The starting design is a nanobody that lays its CDR3 along an exposed strand of the target, a bacterial BFN domain-containing protein.

Target sequence: MRILGLIFDPNLNTTVVVLLDPERERVLPIWIGPMEGNAIAIGMEKVATPRPMTHDLMKNFLEQFHVTVSKVVVTDLTDDTFYASVYLGVDGKELALDARPSDAIALAVRMEAPIYCAERVMEAAAELGLLKQRSDFSESEDMKRWLENLNPDDFGKYKM

Starting nanobody: QVQLQESGGGLVQPGGSLRLSCTASESLSNIASMGWYRQISGKERELVARINLKDGSTDYSDSVKGRFTITRDNTKNTVYLQMNSLKRGDTAVYYCNALFYYSDINFLIWGQGTQVTVSS

Predicted structure:
């Protein structure tokens, strides 16, 4: 999975983190709170803050103990709730910690760790009607308009 | 985080003019593009006008060409939509958005929208 983008829409009072399955071009939206979206955005933009935010402190803590983040995985979708795990590496051993997807992603962007989604989550999301092609994104049409804005500019502008 | 504040909407008679403003909380030099979209009741949001803030190029929907003009003022961090010769079919909620990139990730920010009503 790749982070395709973040959509901040005050009309919906939400933030959407948009994950792309590059193999099948499936789009998985995960609706999160605006504050959790800000935490992800700060990590991606590498904005310096006056005090370490929670996820920066988590990064610093892991680094002090020489712990790596090998990956984060969106592991389950049950009762309309997304679950994630953070995989830690210590001396060649791997440990998994339960996490909210928002926190796992916020940490992944800071640690430069890959983001995965279990196929059972993709299957569950499809059964709930949550999986989108780029054109199918949202009853509010926000993602469709967002994708339309990306196509002409992205290929010419950001490959340089 | 970039935030957008829209203003300038209202009620206007057919043939009239309005100017919409969209002020960014950050310098326009840090933004890749800004655009105006509208949502006519019962329809999807549609592009009205877009400006590339790096090279100044503009793009308009066919329905507004020659009547609407998008411009910018870098000193006020504001993009304007000048709407002339307004028609009843221009009645909609007008949304500003901004697109910027960081580390190849797309950040799309929407404004809250401003109502434009064209009626006699």
């Amino acid at each position: 999975m790749r982070i395709l983008g973040l959509i901040f829409d005050p009309n919906l009072n939400t933030t959407v983190v948009v994950l792309l399955d590059p193999e099948r071009e499936r789009v998985l939206p995960i609706w999160i709170g605006p504050m959790e979206g800000n935490a992800i955005a700060i990590g991606m933009e590498k904005v310096a803050t006056p005090r370490p935010m929670t996820h920066d402190l988590m990064k610093n803590f892991l680094e002090q103990f020489h712990v790596t983040v090998s990956k984060v995985v969106v592991t389950d979708l049950t009762d309309d709730t997304f679950y994630a795990s953070v995989y830690l590496g210590v001396d060649g051993k791997e440990l998994a910690l339960d996490a909210r997807p928002s926190d796992a992603i916020a940490l992944a962007v800071r640690m430069e760790a890959p983001i995965y989604c279990a196929e059972r989550v993709m299957e569950a999301a499809a059964e709930l009607g949550l999986l989108k092609q780029r054109s199918d994104f949202s009853e509010s049409e926000d993602m469709k308009r967002w994708l339309e804005n990306l196509n002409p500019d992205d290929f010419g502008k950001y490959k340089m | 985080q970039v935030q957008l504040q829209e203003s300038g909407g209202g009620l206007v008679q057919p043939g009239g003019s309005l100017r919409l403003s969209c002020t960014a909380s950050e310098s326009l030099s840090n933004i890749a593009s800004m655009g105006w979209y509208r949502q006519i009741s019962g329809k999807e949001r549609e592009l009205v006008a877009r400006i590339n803030l790096k090279d100044g190029s503009t793009d308009y929907s066919d329905s507004v060409k020659g009547r609407f003009t998008i411009t910018r003022d870098n000193t006020k961090n504001t993009v304007y939509l000048q709407m002339n010769s307004l028609k009843r079919g221009d009645t909609a909620v007008y949304y500003c958005n901004a697109l910027f990139y960081y580390s190849d990730i797309n950040f799309l920010i929407w404004g809250q929208g401003t109502q434009v009503t064209v009626s006699s």

Residues are numbered sequentially along each chain, not by an antibody scheme. Every structure here is computed, and every gain, loss or tie is likewise an estimate rather than a measurement.

Binder N106, L108 and W110 form backbone hydrogen bonds with target L6 and F8, as neighbouring strands do in a sheet. On one side, binder Y102, I105 and F107 cover a patch formed by target I3, L6, A41, M44 and E45. On the other, the framework meets target D9, P10 and N11, with a salt bridge from binder R45 to D9.

The first mutant carries F107Y, in CDR3, where the phenylalanine rests against target L6, A41, M44 and E45. It is less likely to bind, by the model. The mutant cannot be placed on the target with confidence, so there are no reliable contacts to explain the loss. F107 stays.

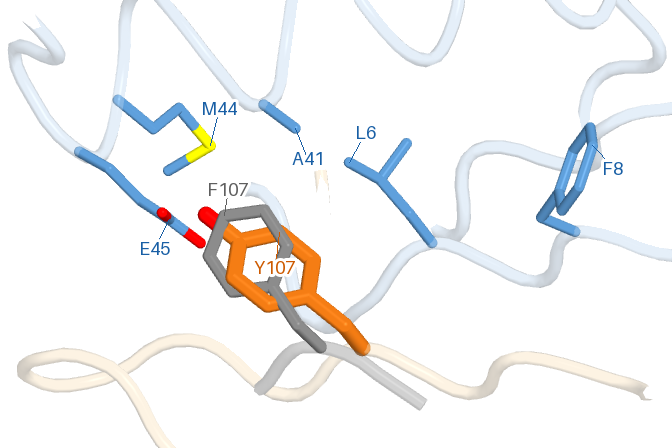
F107Y beside target L6, F8, A41, M44 and E45, with the old side chain gray, the new one orange and the target's residues blue. These views use one predicted model apiece and draw its polar contacts as dashes; some don't hold up in repeat predictions, and the text doesn't count them.

A32D alters a CDR1 alanine that has no consistent contact with the target. Predicted affinity increases. The aspartate forms a salt bridge with target K144, and binder L99 comes against target E148. Pairing an acid with the lysine probably helps secure this helix as a second point of attachment. This mutant becomes the parent sequence, against which further changes are judged.

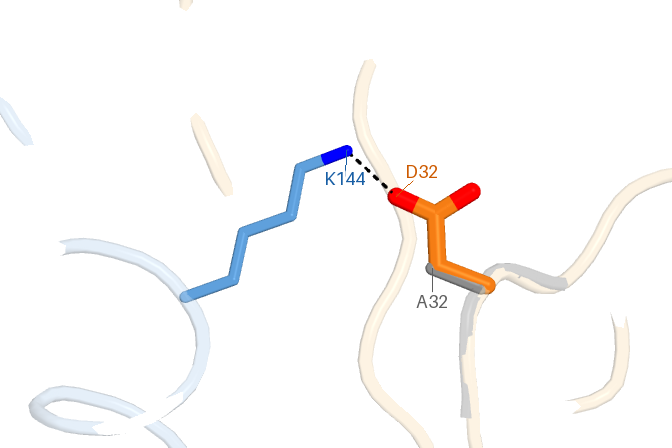
A32D and target K144, with the old binder laid onto the new pose.

In CDR3, I105Y replaces an isoleucine lying against target I3 and M44. Predicted affinity is about the same. Tyrosine touches the same residues, while binder Q1 picks up target F8 and binder F107 meets target M44. The patch seems to accept either a branched or an aromatic side chain, and I105 is kept.

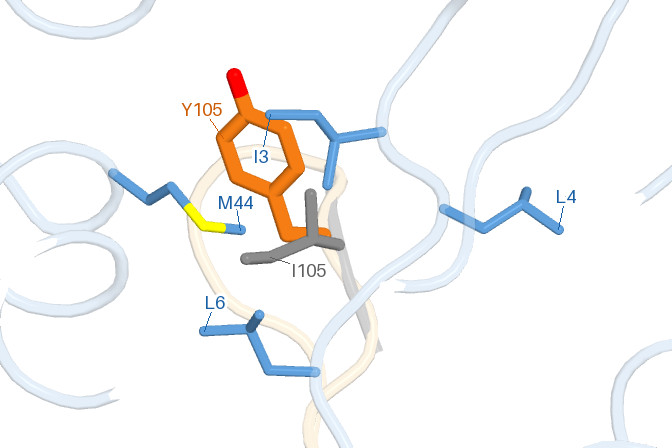
I105Y with target I3, L4, L6 and M44.

S33F changes a CDR1 serine that hydrogen-bonds to target E148. The model sees neither gain nor loss. The ring leans on target K144, but the serine's bond is gone, as is one between binder Y37 and target N149. New packing may simply offset the lost polar contacts. The parent sequence keeps S33.

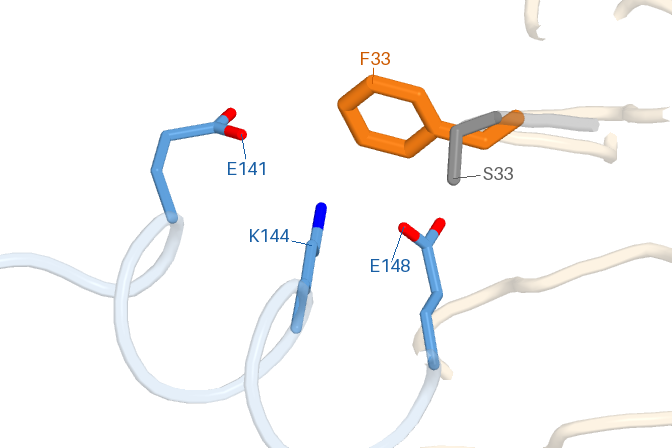
S33F with target E141, K144 and E148.

L108A shortens a CDR3 leucine whose backbone pairs with target L6 and F8 and which also rests on target I7 and E148. The result is a predicted loss. Alanine keeps the backbone bonds and the I7 contact but no longer reaches E148. The leucine likely fills the space between the target's strand and helix, and it stays.

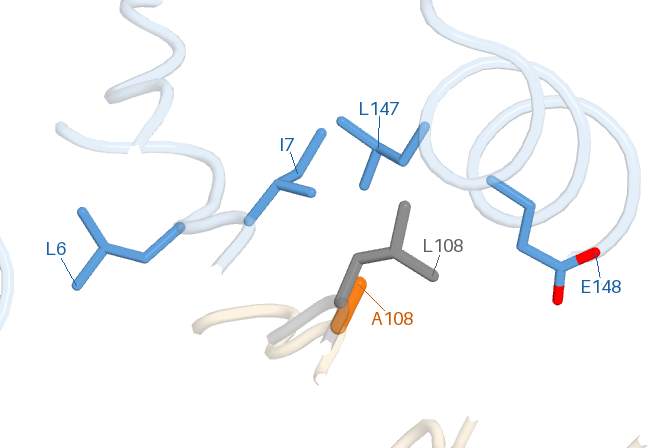
L108A with target L6, I7, L147 and E148.

Near the start of CDR3, L99W enlarges a residue that lies against target K144 and E148. This mutant is expected to be a stronger binder. Tryptophan keeps those contacts, reaches target L147 and hydrogen-bonds to E148. Binder Y37 and N97 now also bond to E148, while binder S33 and R50 let go of it and Y37 releases target N149. The indole plausibly suits this helix because it offers both a broad nonpolar face and a hydrogen-bond donor. W99 joins D32 in the parent sequence.

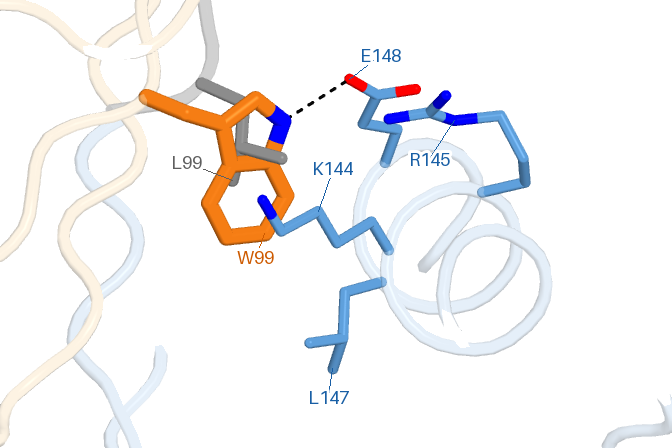
L99W with target K144, R145, L147 and E148.

W99R then replaces that tryptophan, which covers target K144, L147 and E148 and bonds to the glutamate. Predicted affinity decreases. Arginine makes a salt bridge with E148, but it puts a positive charge next to K144 and loses L147. Binder N97 and W110 also lose their hold on E148. Charge repulsion and poorer packing probably outweigh the salt bridge and the contacts gained by binder N106 and F107. W99 is retained.

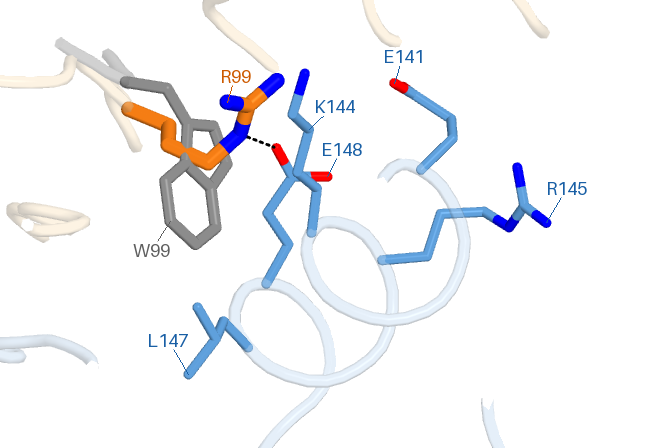
W99R with target E141, K144, R145, L147 and E148.

N106D concerns a CDR3 asparagine that pairs with target L4 and L6 through its backbone and adds a side-chain bond to the backbone of L4. The change is neutral in the prediction. Aspartate loses the side-chain bond but preserves the pairing, which suggests that the main chain does most of the work here. N106 remains.

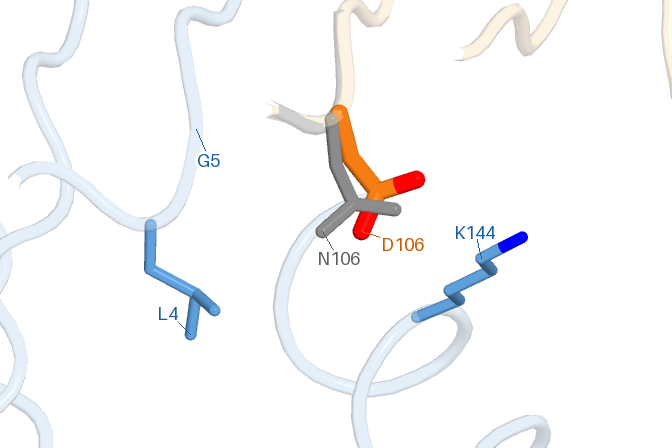
N106D with target L4, G5 and K144.

F100Y adds a hydroxyl to a CDR3 phenylalanine with no lasting target contact. By the model, the mutant is more likely to bind. The tyrosine only grazes target E45, and binder Q1 gains a hydrogen bond to target N38. These modest contacts do not clearly explain the gain. Y100 is carried into the parent sequence.

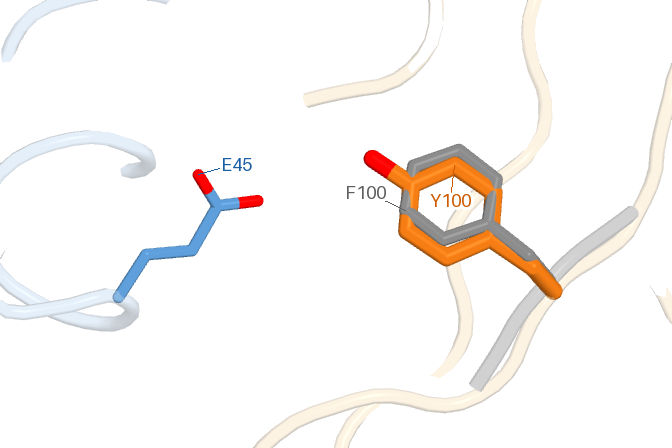
F100Y and target E45.

Y100N swaps that tyrosine, with its faint touch on target E45, for a small amide. The predicted loss is large. Asparagine makes no stable target contact, and the surroundings shift: binder Q1 loses target N38, binder R50 moves from target R145 to E141, and binder Y101 bonds to target K144. Since both aromatic residues fare better in their designs, a ring here may support the shape of CDR3. Y100 stays.

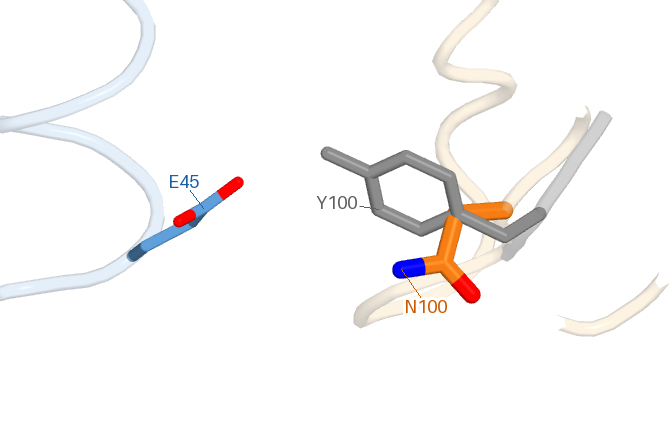
Y100N and target E45.

Further along CDR3, S103V replaces a serine that just brushes target M44 and E45. The mutant is expected to bind about as well as the parent sequence. Valine sits more fully against both residues, but extra contact at this partly polar spot apparently adds little. S103 is kept.

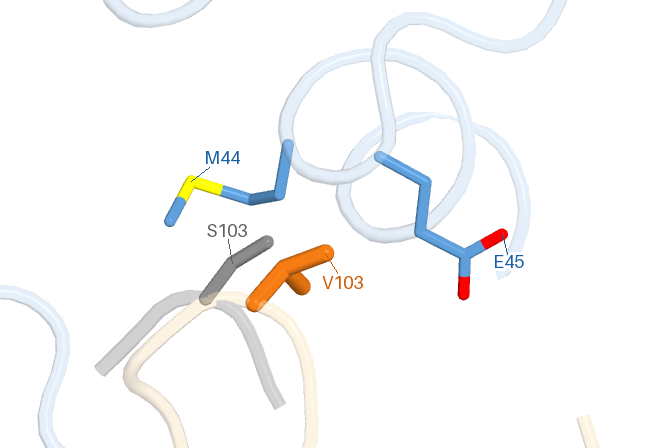
S103V with target M44 and E45.

At the base of CDR3, N97K changes an asparagine that hydrogen-bonds to target E148. A weaker binder is expected. The lysine lies along E148 and bonds to its backbone without forming a salt bridge. Binder Y37 loses E148, although binder R50 gains a salt bridge to it and binder Q39 bonds to target D153. The longer side chain probably disturbs the arrangement of donors around the glutamate, so N97 remains.

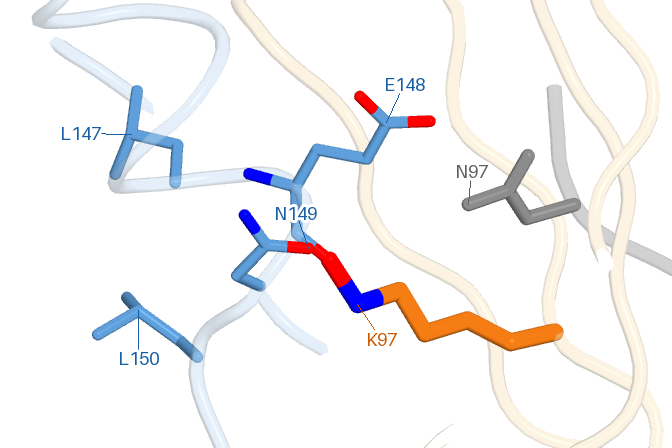
N97K with target L147, E148, N149 and L150.

F107Y returns in a parent sequence that now carries D32, W99 and Y100, and in which the phenylalanine touches target L6 and F8. This time there is a predicted gain. Tyrosine keeps both contacts, adds target A41 and hydrogen-bonds to target E45, which binder S103 now also rests against. The ring can apparently stay on nonpolar surface while its hydroxyl reaches the acid. The intervening changes may have settled CDR3 into a position that allows this, though none can be singled out. Y107 enters the parent sequence.

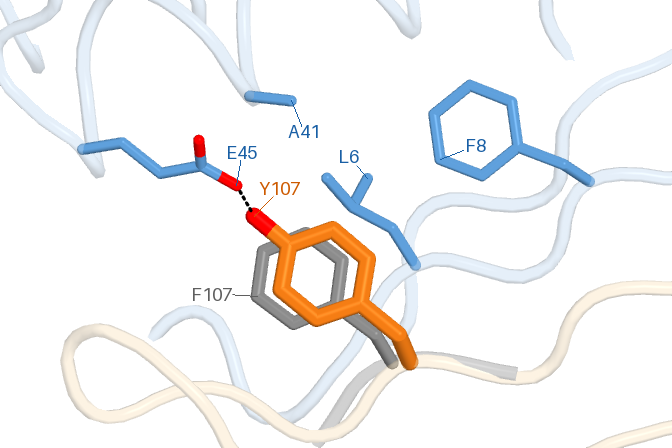
F107Y with target L6, F8, A41 and E45.

In CDR2, R50T removes an arginine that forms a salt bridge with target E148 but also sits near the positive charge of target R145. Predicted affinity is essentially unchanged. Threonine makes only glancing contact with R145. Losing an attraction and a repulsion together may leave the balance where it was, and R50 stays.

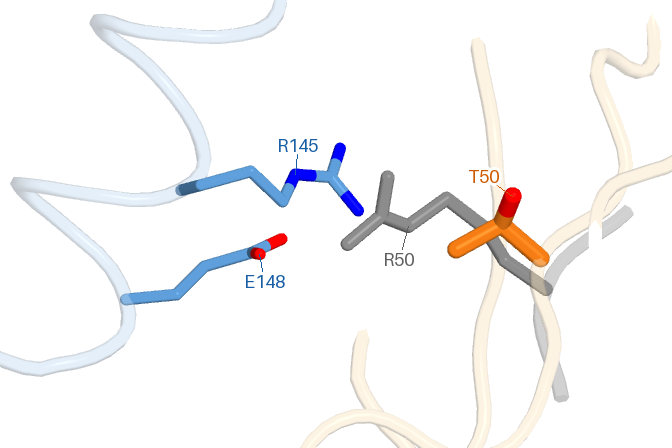
R50T with target R145 and E148.

L108S puts a small polar residue in place of the leucine that pairs with target L6 and F8 and lies against target I7 and E148. The model finds this mutant far less likely to bind. As with alanine, the backbone bonds and the I7 contact survive while the E148 contact goes. Binder N97 and W99 also lose their hydrogen bonds to E148. This supports the inference that leucine's nonpolar bulk helps seat the binder against the helix, and L108 is retained.

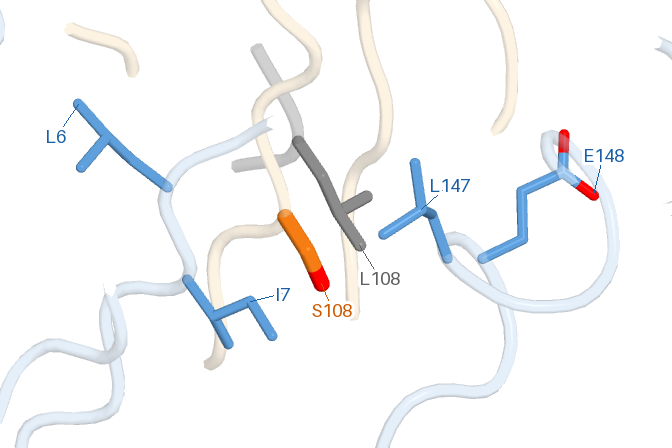
L108S with target L6, I7, L147 and E148.

The best design combines A32D, L99W, F100Y and F107Y. It is expected to be a much stronger binder than the starting nanobody, and its interface is modelled with confidence.

Final nanobody: QVQLQESGGGLVQPGGSLRLSCTASESLSNIDSMGWYRQISGKERELVARINLKDGSTDYSDSVKGRFTITRDNTKNTVYLQMNSLKRGDTAVYYCNAWYYYSDINYLIWGQGTQVTVSS

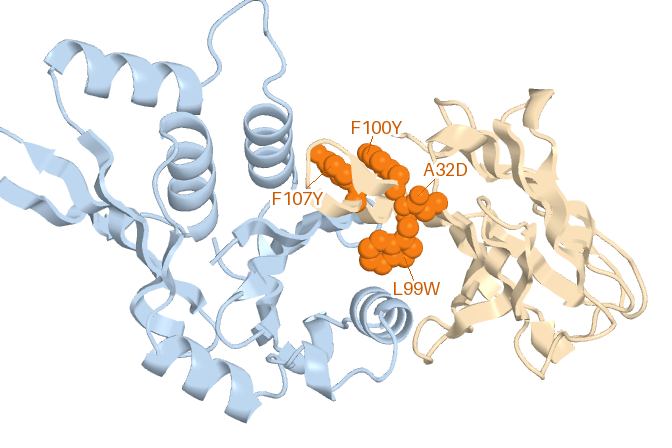
The final complex, with the target pale blue, the binder pale orange and the side chains that differ from the start as orange spheres.

The predictions favor a binder that pairs its backbone with the target strand from L4 to F8 and fills the surfaces on either side. Toward the helix holding target K144, L147 and E148, they favor leucine at binder 108, tryptophan at 99, and neutral donors at 37 and 97 to bond with E148. Aspartate at binder 32 is favored too, although its salt bridge to K144 is not a steady feature of the final model. Toward target A41 and E45, tyrosine at binder 107 is preferred, but only with the other retained changes in place. Binder 100 does best as tyrosine despite its scant direct contact.

Binder positions 33, 50, 103, 105 and 106 each tolerate the one alternative tried, with no predicted benefit. The model disfavors small residues at 108, asparagine in place of the ring at 100, and positive charges at 97 or 99, even with target E148 close by.